# Substitutions in a minibinder against ribosomal protein bL17

The target is large ribosomal subunit protein bL17 from Mycoplasma mycoides subsp. mycoides SC.

Target sequence: MSYIQKRGQNTAWRTALMRNLTTELIINESLEVTQTRAKELRRHFDHMITLAKRGDLHSRRQAASWLRDIDADKKETALQKLFNKLAKKYENRNGGYTSILKLDNRKGDNAPMVIIKLI

Starting binder sequence: SIEEEFEEILDKVYEEKFKEDYEDLKRAQMRLLQAIMDIAYNLYEKNGFSEEETDDRSDKLFEKLEKIKNQPFDSLEEYYKEMKKAAIEELKKQ

The predicted pose of the binder on its target:
Amino acid sequence: MSYIQKRGQNTAWRTALMRNLTTELIINESLEVTQTRAKELRRHFDHMITLAKRGDLHSRRQAASWLRDIDADKKETALQKLFNKLAKKYENRNGGYTSILKLDNRKGDNAPMVIIKLI
Amino acid sequence: SIEEEFEEILDKVYEEKFKEDYEDLKRAQMRLLQAIMDIAYNLYEKNGFSEEETDDRSDKLFEKLEKIKNQPFDSLEEYYKEMKKAAIEELKKQ
Repeated sequence: MSYIQKRGQNTAWRTALMRNLTTELIINESLEVTQTRAKELRRHFDHMITLAKRGDLHSRRQAASWLRDIDADKKETALQKLFNKLAKKYENRNGGYTSILKLDNRKGDNAPMVIIKLI
Repeated sequence: SIEEEFEEILDKVYEEKFKEDYEDLKRAQMRLLQAIMDIAYNLYEKNGFSEEETDDRSDKLFEKLEKIKNQPFDSLEEYYKEMKKAAIEELKKQ
């Protein structure tokens, strides 16, 4: 039985956005996003931490295929930070790597906004 | 219209969140792209489009904006003007 994605081709922008947000969360350690995005982002970030804690070449390649190449000029990419710093930071923690704080709705469109932060 | 409401919301979000100093132009550009896509998505939902229609429209908007994001810009304001123009053009077309 094949797995049917929710319109697999129609999620291209969501995938691209989640890749961008995952990268940004690793680098900045906090983001303001909509509430809906924060829940999805948390799952992707948790997966990145799992890959980083495993630490093998396959896991690094898998994480590299997801993350964007940002801040190469600052000499530490999101991938490097994930595997070199965050993996050690969460070495003794199993899950719960982020907190989500509800903000006031965004005034222009009344969107429910949150801050997602690394713990 | 969606494009008129989009412009109003985006202008408010830009003034509130982005007009101040930023440490890294590329990161600010990424956050602005996120905001643009979030605003459009929420407006599609608010206007009663199905999830399938919302995703289709969002994919086309994102494709148009991707063509711009890799261009060099001297400032966030230049990037914002071009991204807003492109987004409004696509929303009108839809």

All structures here are computed, and each effect on binding reflects a prediction model's judgment of the interface rather than a measurement.

## Step 1: Y41T

What happens when Tyr41, in the binder's second helix, shrinks to threonine?

Prediction: The predicted affinity is about the same, and the starting design stays. Tyrosine lies against target Trp13 and Arg14 and hydrogen bonds to the arginine. Threonine keeps only the Trp13 contact, suggesting that this link to Arg14 is dispensable.

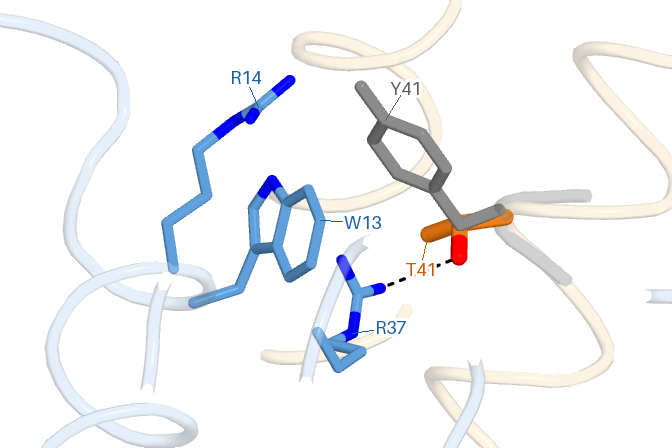
Y41T is shown with the old side chain in gray, the new one in orange, and target Trp13, Arg14 and Arg37 in blue. Dashes in these pictures mark polar contacts in a single prediction; the text follows the consensus of the predictions, so the two can differ.

## Step 2: Y41I

How does isoleucine fare at the same binder position?

Prediction: This variant is predicted to bind worse and is set aside. It cannot be placed reliably on the target, so its contacts are unknown. Threonine also lacks the ring and branches near the backbone, so the difference may lie in isoleucine's lack of a hydroxyl group.

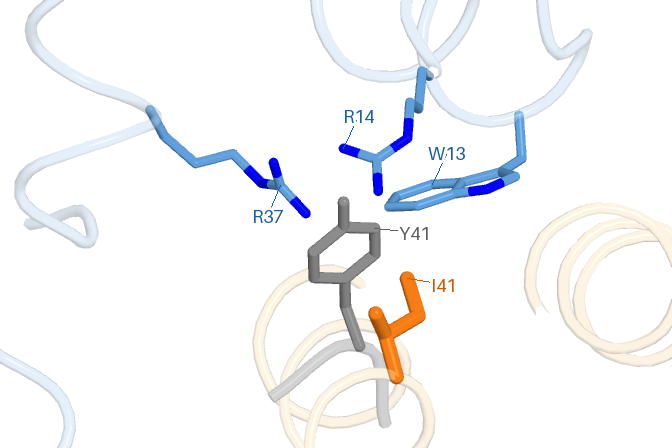
Y41I is shown with target Trp13, Arg14 and Arg37.

## Step 3: S58E

What does glutamate do in place of Ser58 in the binder's third helix?

Prediction: Predicted affinity hardly moves, so serine stays. Glutamate keeps serine's contact with target Trp13, adding a hydrogen bond to it and a salt bridge to target Arg14. However, the binder shifts, and its Arg27 and Tyr41 lose hydrogen bonds. The gains and losses may cancel.

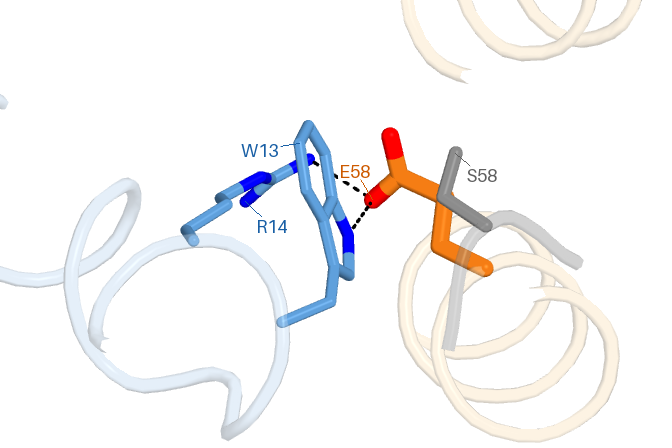
S58E appears beside target Trp13 and Arg14.

## Step 4: E51S

What if binder Glu51, also in the third helix, becomes serine?

Prediction: The design is predicted to bind about as well, and the substitution is not kept. Glutamate forms a salt bridge with target Arg14, whereas serine has no lasting partner. That charge pair seems to contribute little.

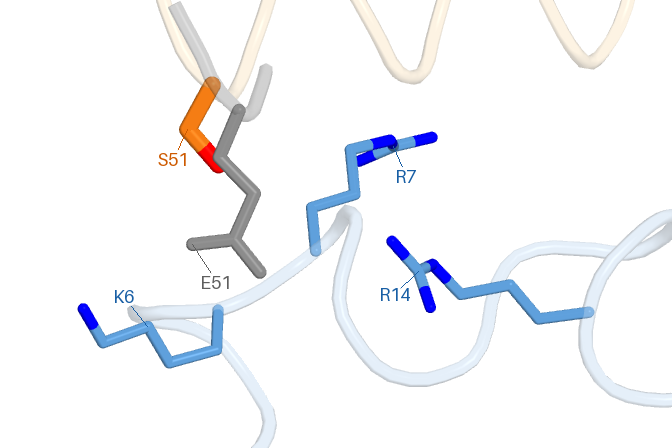
E51S is shown with target Lys6, Arg7 and Arg14.

## Step 5: D56T

Does it matter if threonine replaces Asp56 in the binder's third helix?

Prediction: Predicted affinity is essentially unchanged, so the starting design remains. Neither side chain steadily touches the target. Elsewhere, binder Glu16 gains a hydrogen bond to the backbone of target Lys107, while binder Met30 leaves target Ile70.

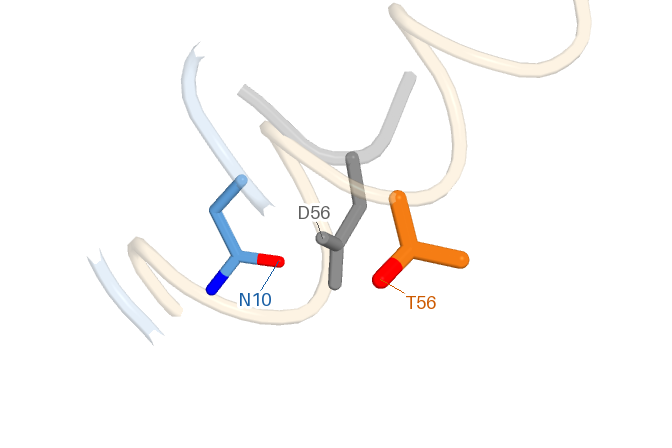
D56T appears with target Asn10.

## Step 6: Q34E

What follows when Gln34, in the binder's second helix, becomes glutamate?

Prediction: The predicted affinity increases greatly, making this the best design so far. Glutamine rests against target Leu17 and Leu21, whereas glutamate touches Leu17 and Arg37. A negative charge beside that arginine plausibly helps. The binder also shifts, and its first helix gains contacts along a target loop: binder Val13 with Gly108, binder Glu16 with the Lys107 backbone, and binder Lys17 with Arg106.

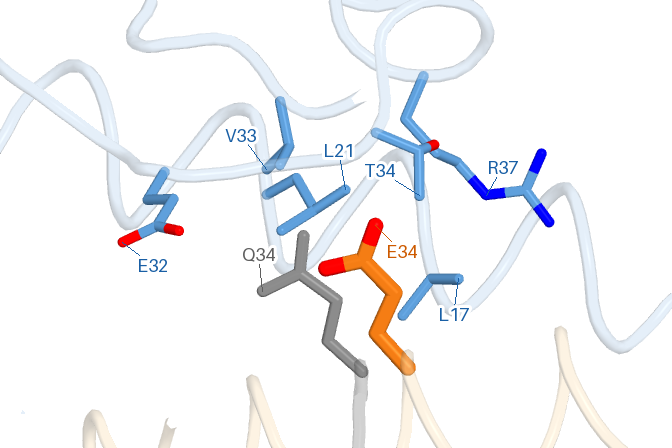
Q34E is shown among target residues including Leu17, Leu21 and Arg37.

## Step 7: E16I/R27A/D59R

With Q34E in place, what happens when binder Glu16 becomes isoleucine, Arg27 alanine and Asp59 arginine, one in each of the first three helices?

Prediction: Predicted affinity is far lower, and all three are dropped. Previously, Glu16 and Asp59 hydrogen bond to the target backbone at Lys107 and Trp13, respectively, and Arg27 touches target Asn28. The variant has no dependable bound arrangement, and no single substitution can be blamed.

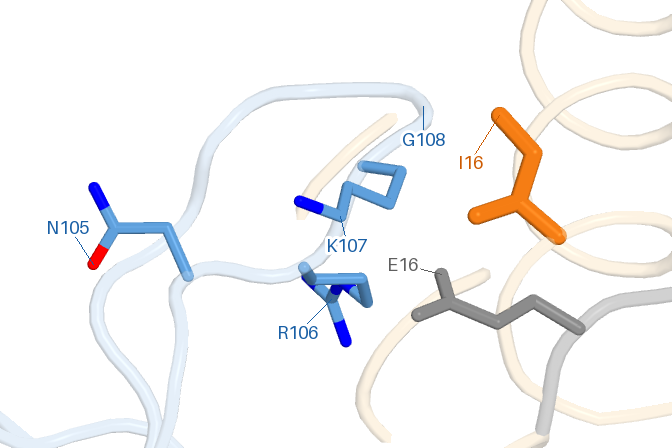
E16I is shown with target Asn105, Arg106, Lys107 and Gly108.

## Step 8: I39R

How does arginine fare in place of Ile39 in the binder's second helix?

Prediction: The variant is predicted to bind much worse, so isoleucine stays. Isoleucine only grazes target Asp109, while arginine lies against target Arg106, bringing positive charges together. Repulsion may explain why the binder shifts and its Lys12 and Val13 lose contacts with that target loop.

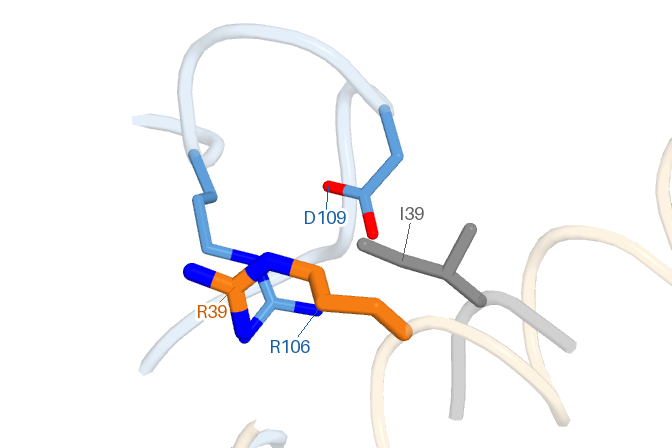
I39R appears with target Arg106 and Asp109.

## Step 9: E16W

What if Glu16, in the binder's first helix, becomes tryptophan?

Prediction: Predicted affinity decreases sharply, and glutamate is retained. Tryptophan still touches target Lys107 but loses the hydrogen bond to its backbone. Binder Val13 and Lys17 also lose contacts with the same loop, suggesting that a small, acidic side chain suits this basic stretch better than a bulky ring.

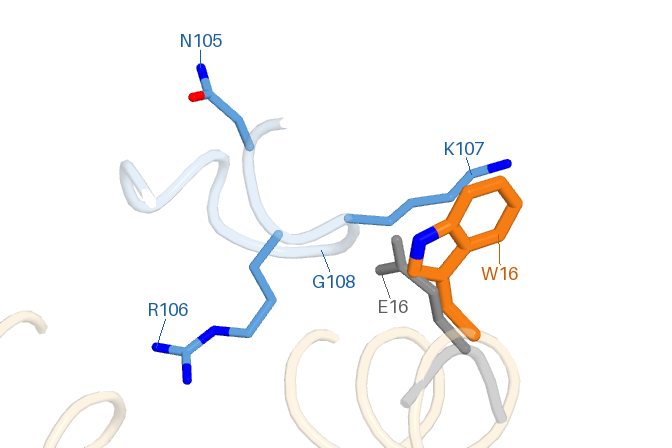
E16W is shown beside target residues Asn105 to Gly108.

## Step 10: D38R

What does reversing the charge of Asp38, in the binder's second helix, do?

Prediction: The predicted affinity is much lower, so aspartate stays. It forms a salt bridge with target Arg37, which an arginine would probably repel. This remains an inference because the variant's placement is uncertain.

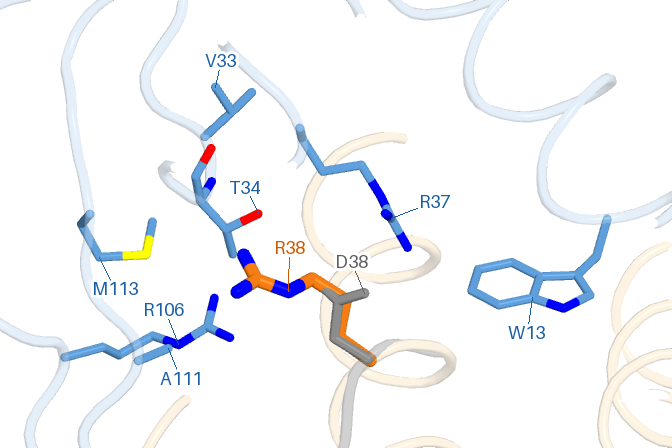
D38R is laid onto the earlier design's pose, with target residues including Trp13, Arg37 and Arg106.

## Step 11: V13L/M37E/F62Y

What happens when binder Val13 becomes leucine, Met37 glutamate and Phe62 tyrosine, across the first three helices?

Prediction: The combination is predicted to bind far worse and is discarded. Beforehand, Val13 touches target Arg106 and Gly108, Met37 meets target Trp13, and Phe62 covers target Trp13 and Ala16. Added polarity around the tryptophan could be costly, but no trustworthy complex emerges and the three effects cannot be separated.

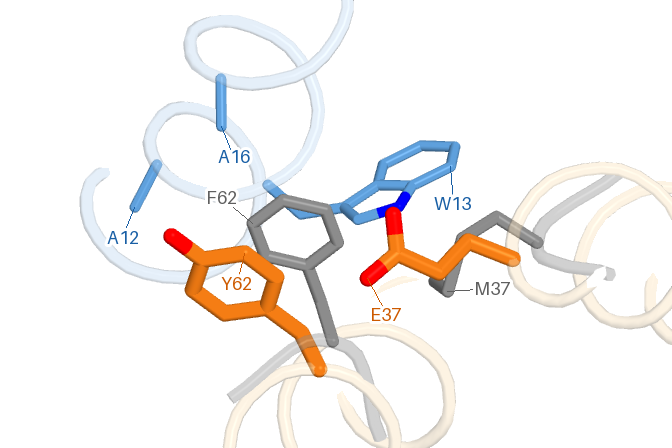
M37E/F62Y is shown with target Ala12, Trp13 and Ala16.

## Step 12: D56E

What if binder Asp56 is lengthened to glutamate, keeping its charge?

Prediction: Predicted affinity decreases, and aspartate remains. Like threonine earlier, neither residue holds a contact with the target. Binder Arg27 and Arg31 even gain salt bridges to target Glu24, so the contacts do not explain the decline.

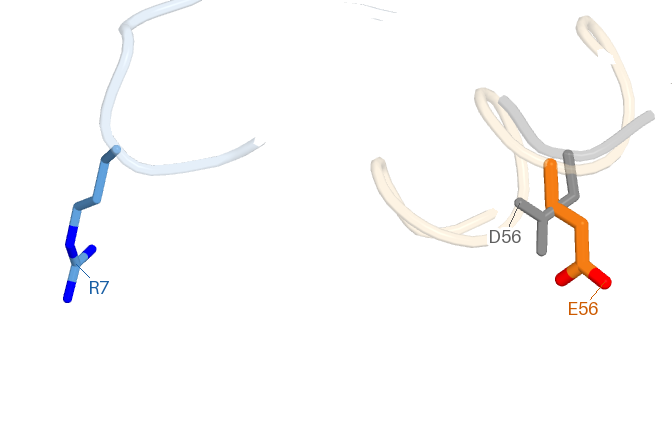
D56E appears with target Arg7.

## Step 13: A35D

How does aspartate fare in place of Ala35 in the binder's second helix?

Prediction: Predicted affinity is far lower, so alanine stays. Alanine just brushes target Arg106, and aspartate forms no stable pairing with it. The salt bridge between binder Lys17 and target Glu32 also disappears. An unpartnered charge near the interface may be costly, though the contacts leave the cause open.

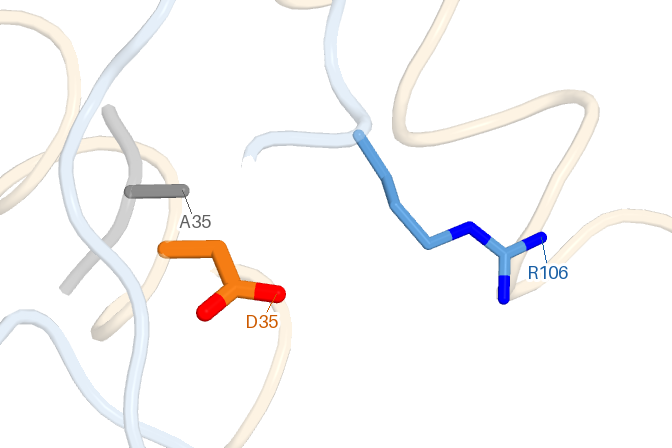
A35D is shown with target Arg106.

## Step 14: K17E/Y22K/Q29A

What follows when binder Lys17 in the first helix becomes glutamate, Tyr22 in a loop lysine, and Gln29 in the second helix alanine?

Prediction: The design is predicted to bind better, and all three substitutions join the best design so far. Position 17 trades its salt bridge with target Glu32 for a like-charge encounter, but still touches target Arg106 and takes over binder Glu16's hydrogen bond to the backbone of target Lys107. Positions 22 and 29 make no persistent target contact before or after. An acid may suit the basic loop, but the gain belongs to the set.

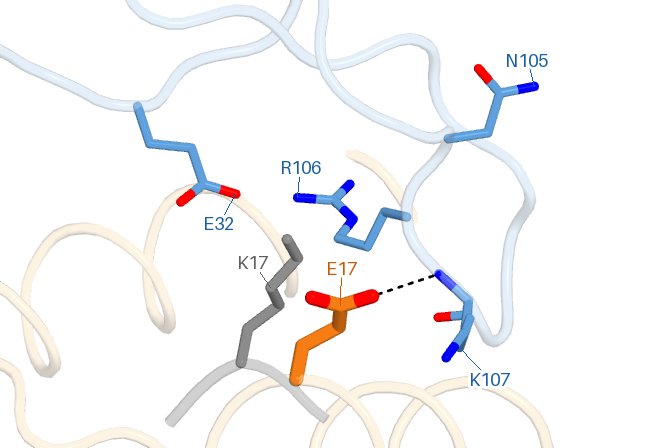
K17E is shown with target Glu32, Asn105, Arg106 and Lys107.

## Step 15: L76I

Does it matter if Leu76, in the binder's fourth helix, becomes isoleucine?

Prediction: Predicted affinity stays about level, and leucine is kept. Neither of these similar hydrophobic residues steadily engages the target. A salt bridge between binder Arg31 and target Glu32 disappears at no apparent cost.

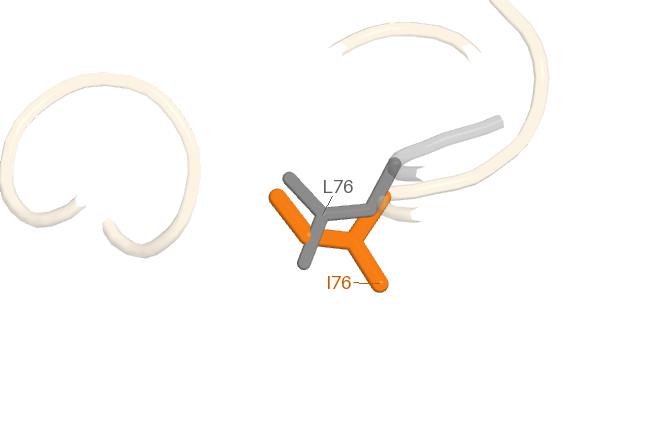
L76I is shown with no target residue close enough to draw.

## Step 16: D59F

What does phenylalanine do in place of Asp59 in the binder's third helix?

Prediction: The variant is predicted to bind about equally well and is not carried forward. Aspartate touches target Ala12 and hydrogen bonds to the backbone of target Trp13. Phenylalanine lies against both, so nonpolar packing may compensate for the lost bond.

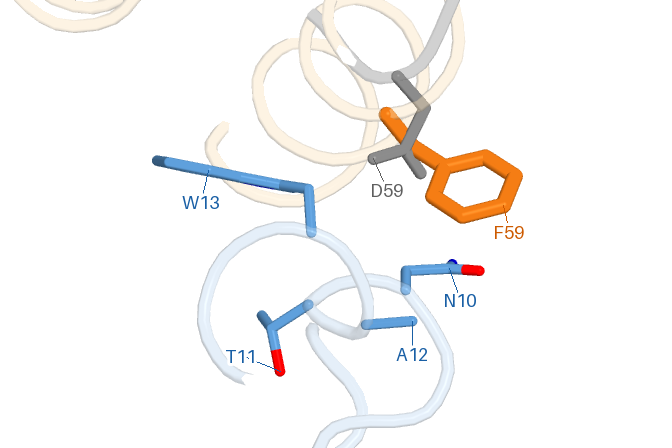
D59F appears with target Asn10, Thr11, Ala12 and Trp13.

## Step 17: F73K

What if Phe73, in a binder loop, becomes lysine?

Prediction: The predicted affinity is higher, and this becomes the best design so far. Neither residue has a steady target partner. Among several changes elsewhere, binder Arg27 moves from target Asn28 to Leu31, and binder Glu34 gains contact with target Leu21. The effect may be indirect, and the contacts offer no clear explanation.

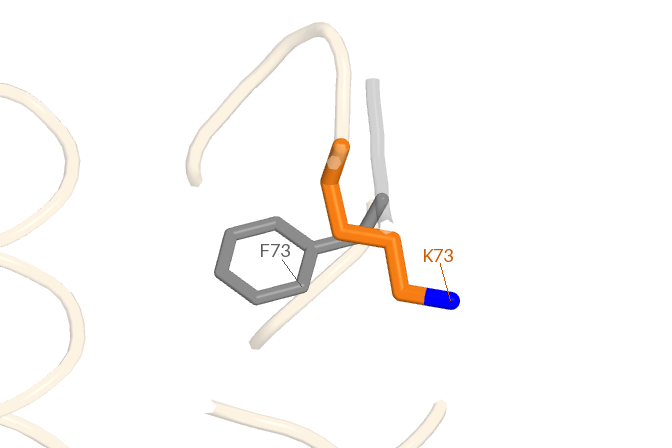
F73K is shown with no target residue near enough to include.

## Step 18: E34L

How does leucine compare with glutamate at binder position 34?

Prediction: Predicted affinity decreases, so glutamate stays. By now, glutamate touches target Leu21 and forms a salt bridge with target Arg37. Leucine nestles against target Leu17 and Leu21 but cannot pair with the arginine. Since glutamate also outperforms neutral glutamine, charge probably matters more here than added hydrophobic contact.

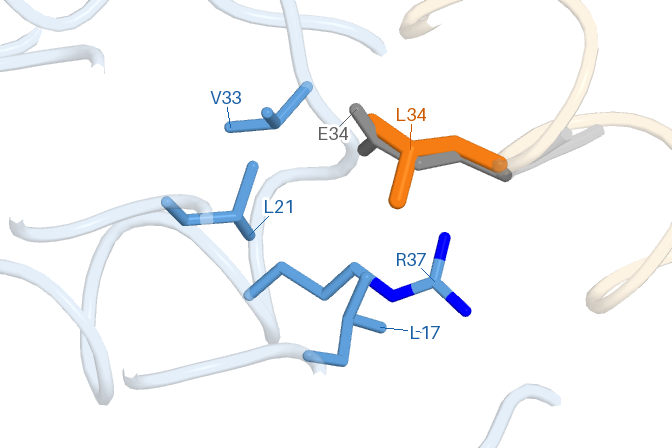
E34L is shown with target Leu17, Leu21, Val33 and Arg37.

## The overall best design

The best design carries K17E/Y22K/Q29A/Q34E/F73K. It is predicted to bind far better than the start, and its interface is modelled with confidence.

Final binder sequence: SIEEEFEEILDKVYEEEFKEDKEDLKRAAMRLLEAIMDIAYNLYEKNGFSEEETDDRSDKLFEKLEKIKNQPKDSLEEYYKEMKKAAIEELKKQ

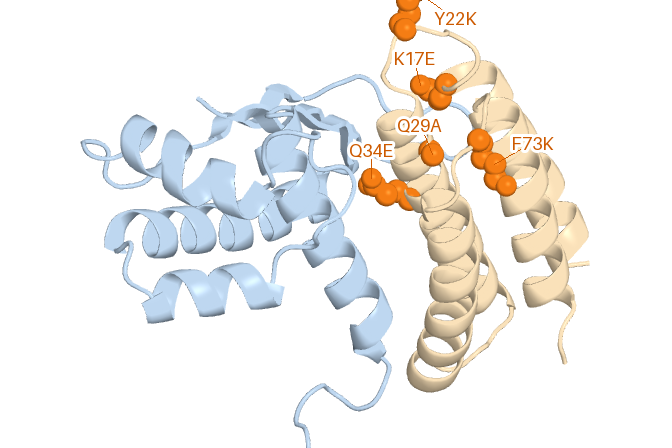
The whole final complex shows the target in pale blue and the binder in pale orange, with side chains that differ from the start as orange spheres.

## What this target wants from a binder

The predictions favor acidic side chains facing the target's basic residues. Binder Glu34 and Asp38 pair with target Arg37, and Asp38 also reaches target Arg106. Along the target loop from Arg106 to Asp109, the favored designs combine packing by binder Val13 with a glutamate, at position 16 or 17, that hydrogen bonds to the backbone.

Around target Trp13, they retain hydrophobic and aromatic binder residues Met37, Tyr41 and Phe62, although Met37 and Phe62 are never changed alone. Threonine at binder position 41, glutamate at 58 and phenylalanine at 59 are tolerated without a clear gain. Lys73 is favored for unclear reasons, and Lys22 and Ala29 only as a set with Glu17.

In the binder, the predictions disfavor arginine at 38 or 39, tryptophan at 16, leucine at 34, aspartate at 35, isoleucine at 41 and glutamate at 56. An extra salt bridge does not by itself ensure higher predicted affinity, so each substitution is best judged across the whole interface.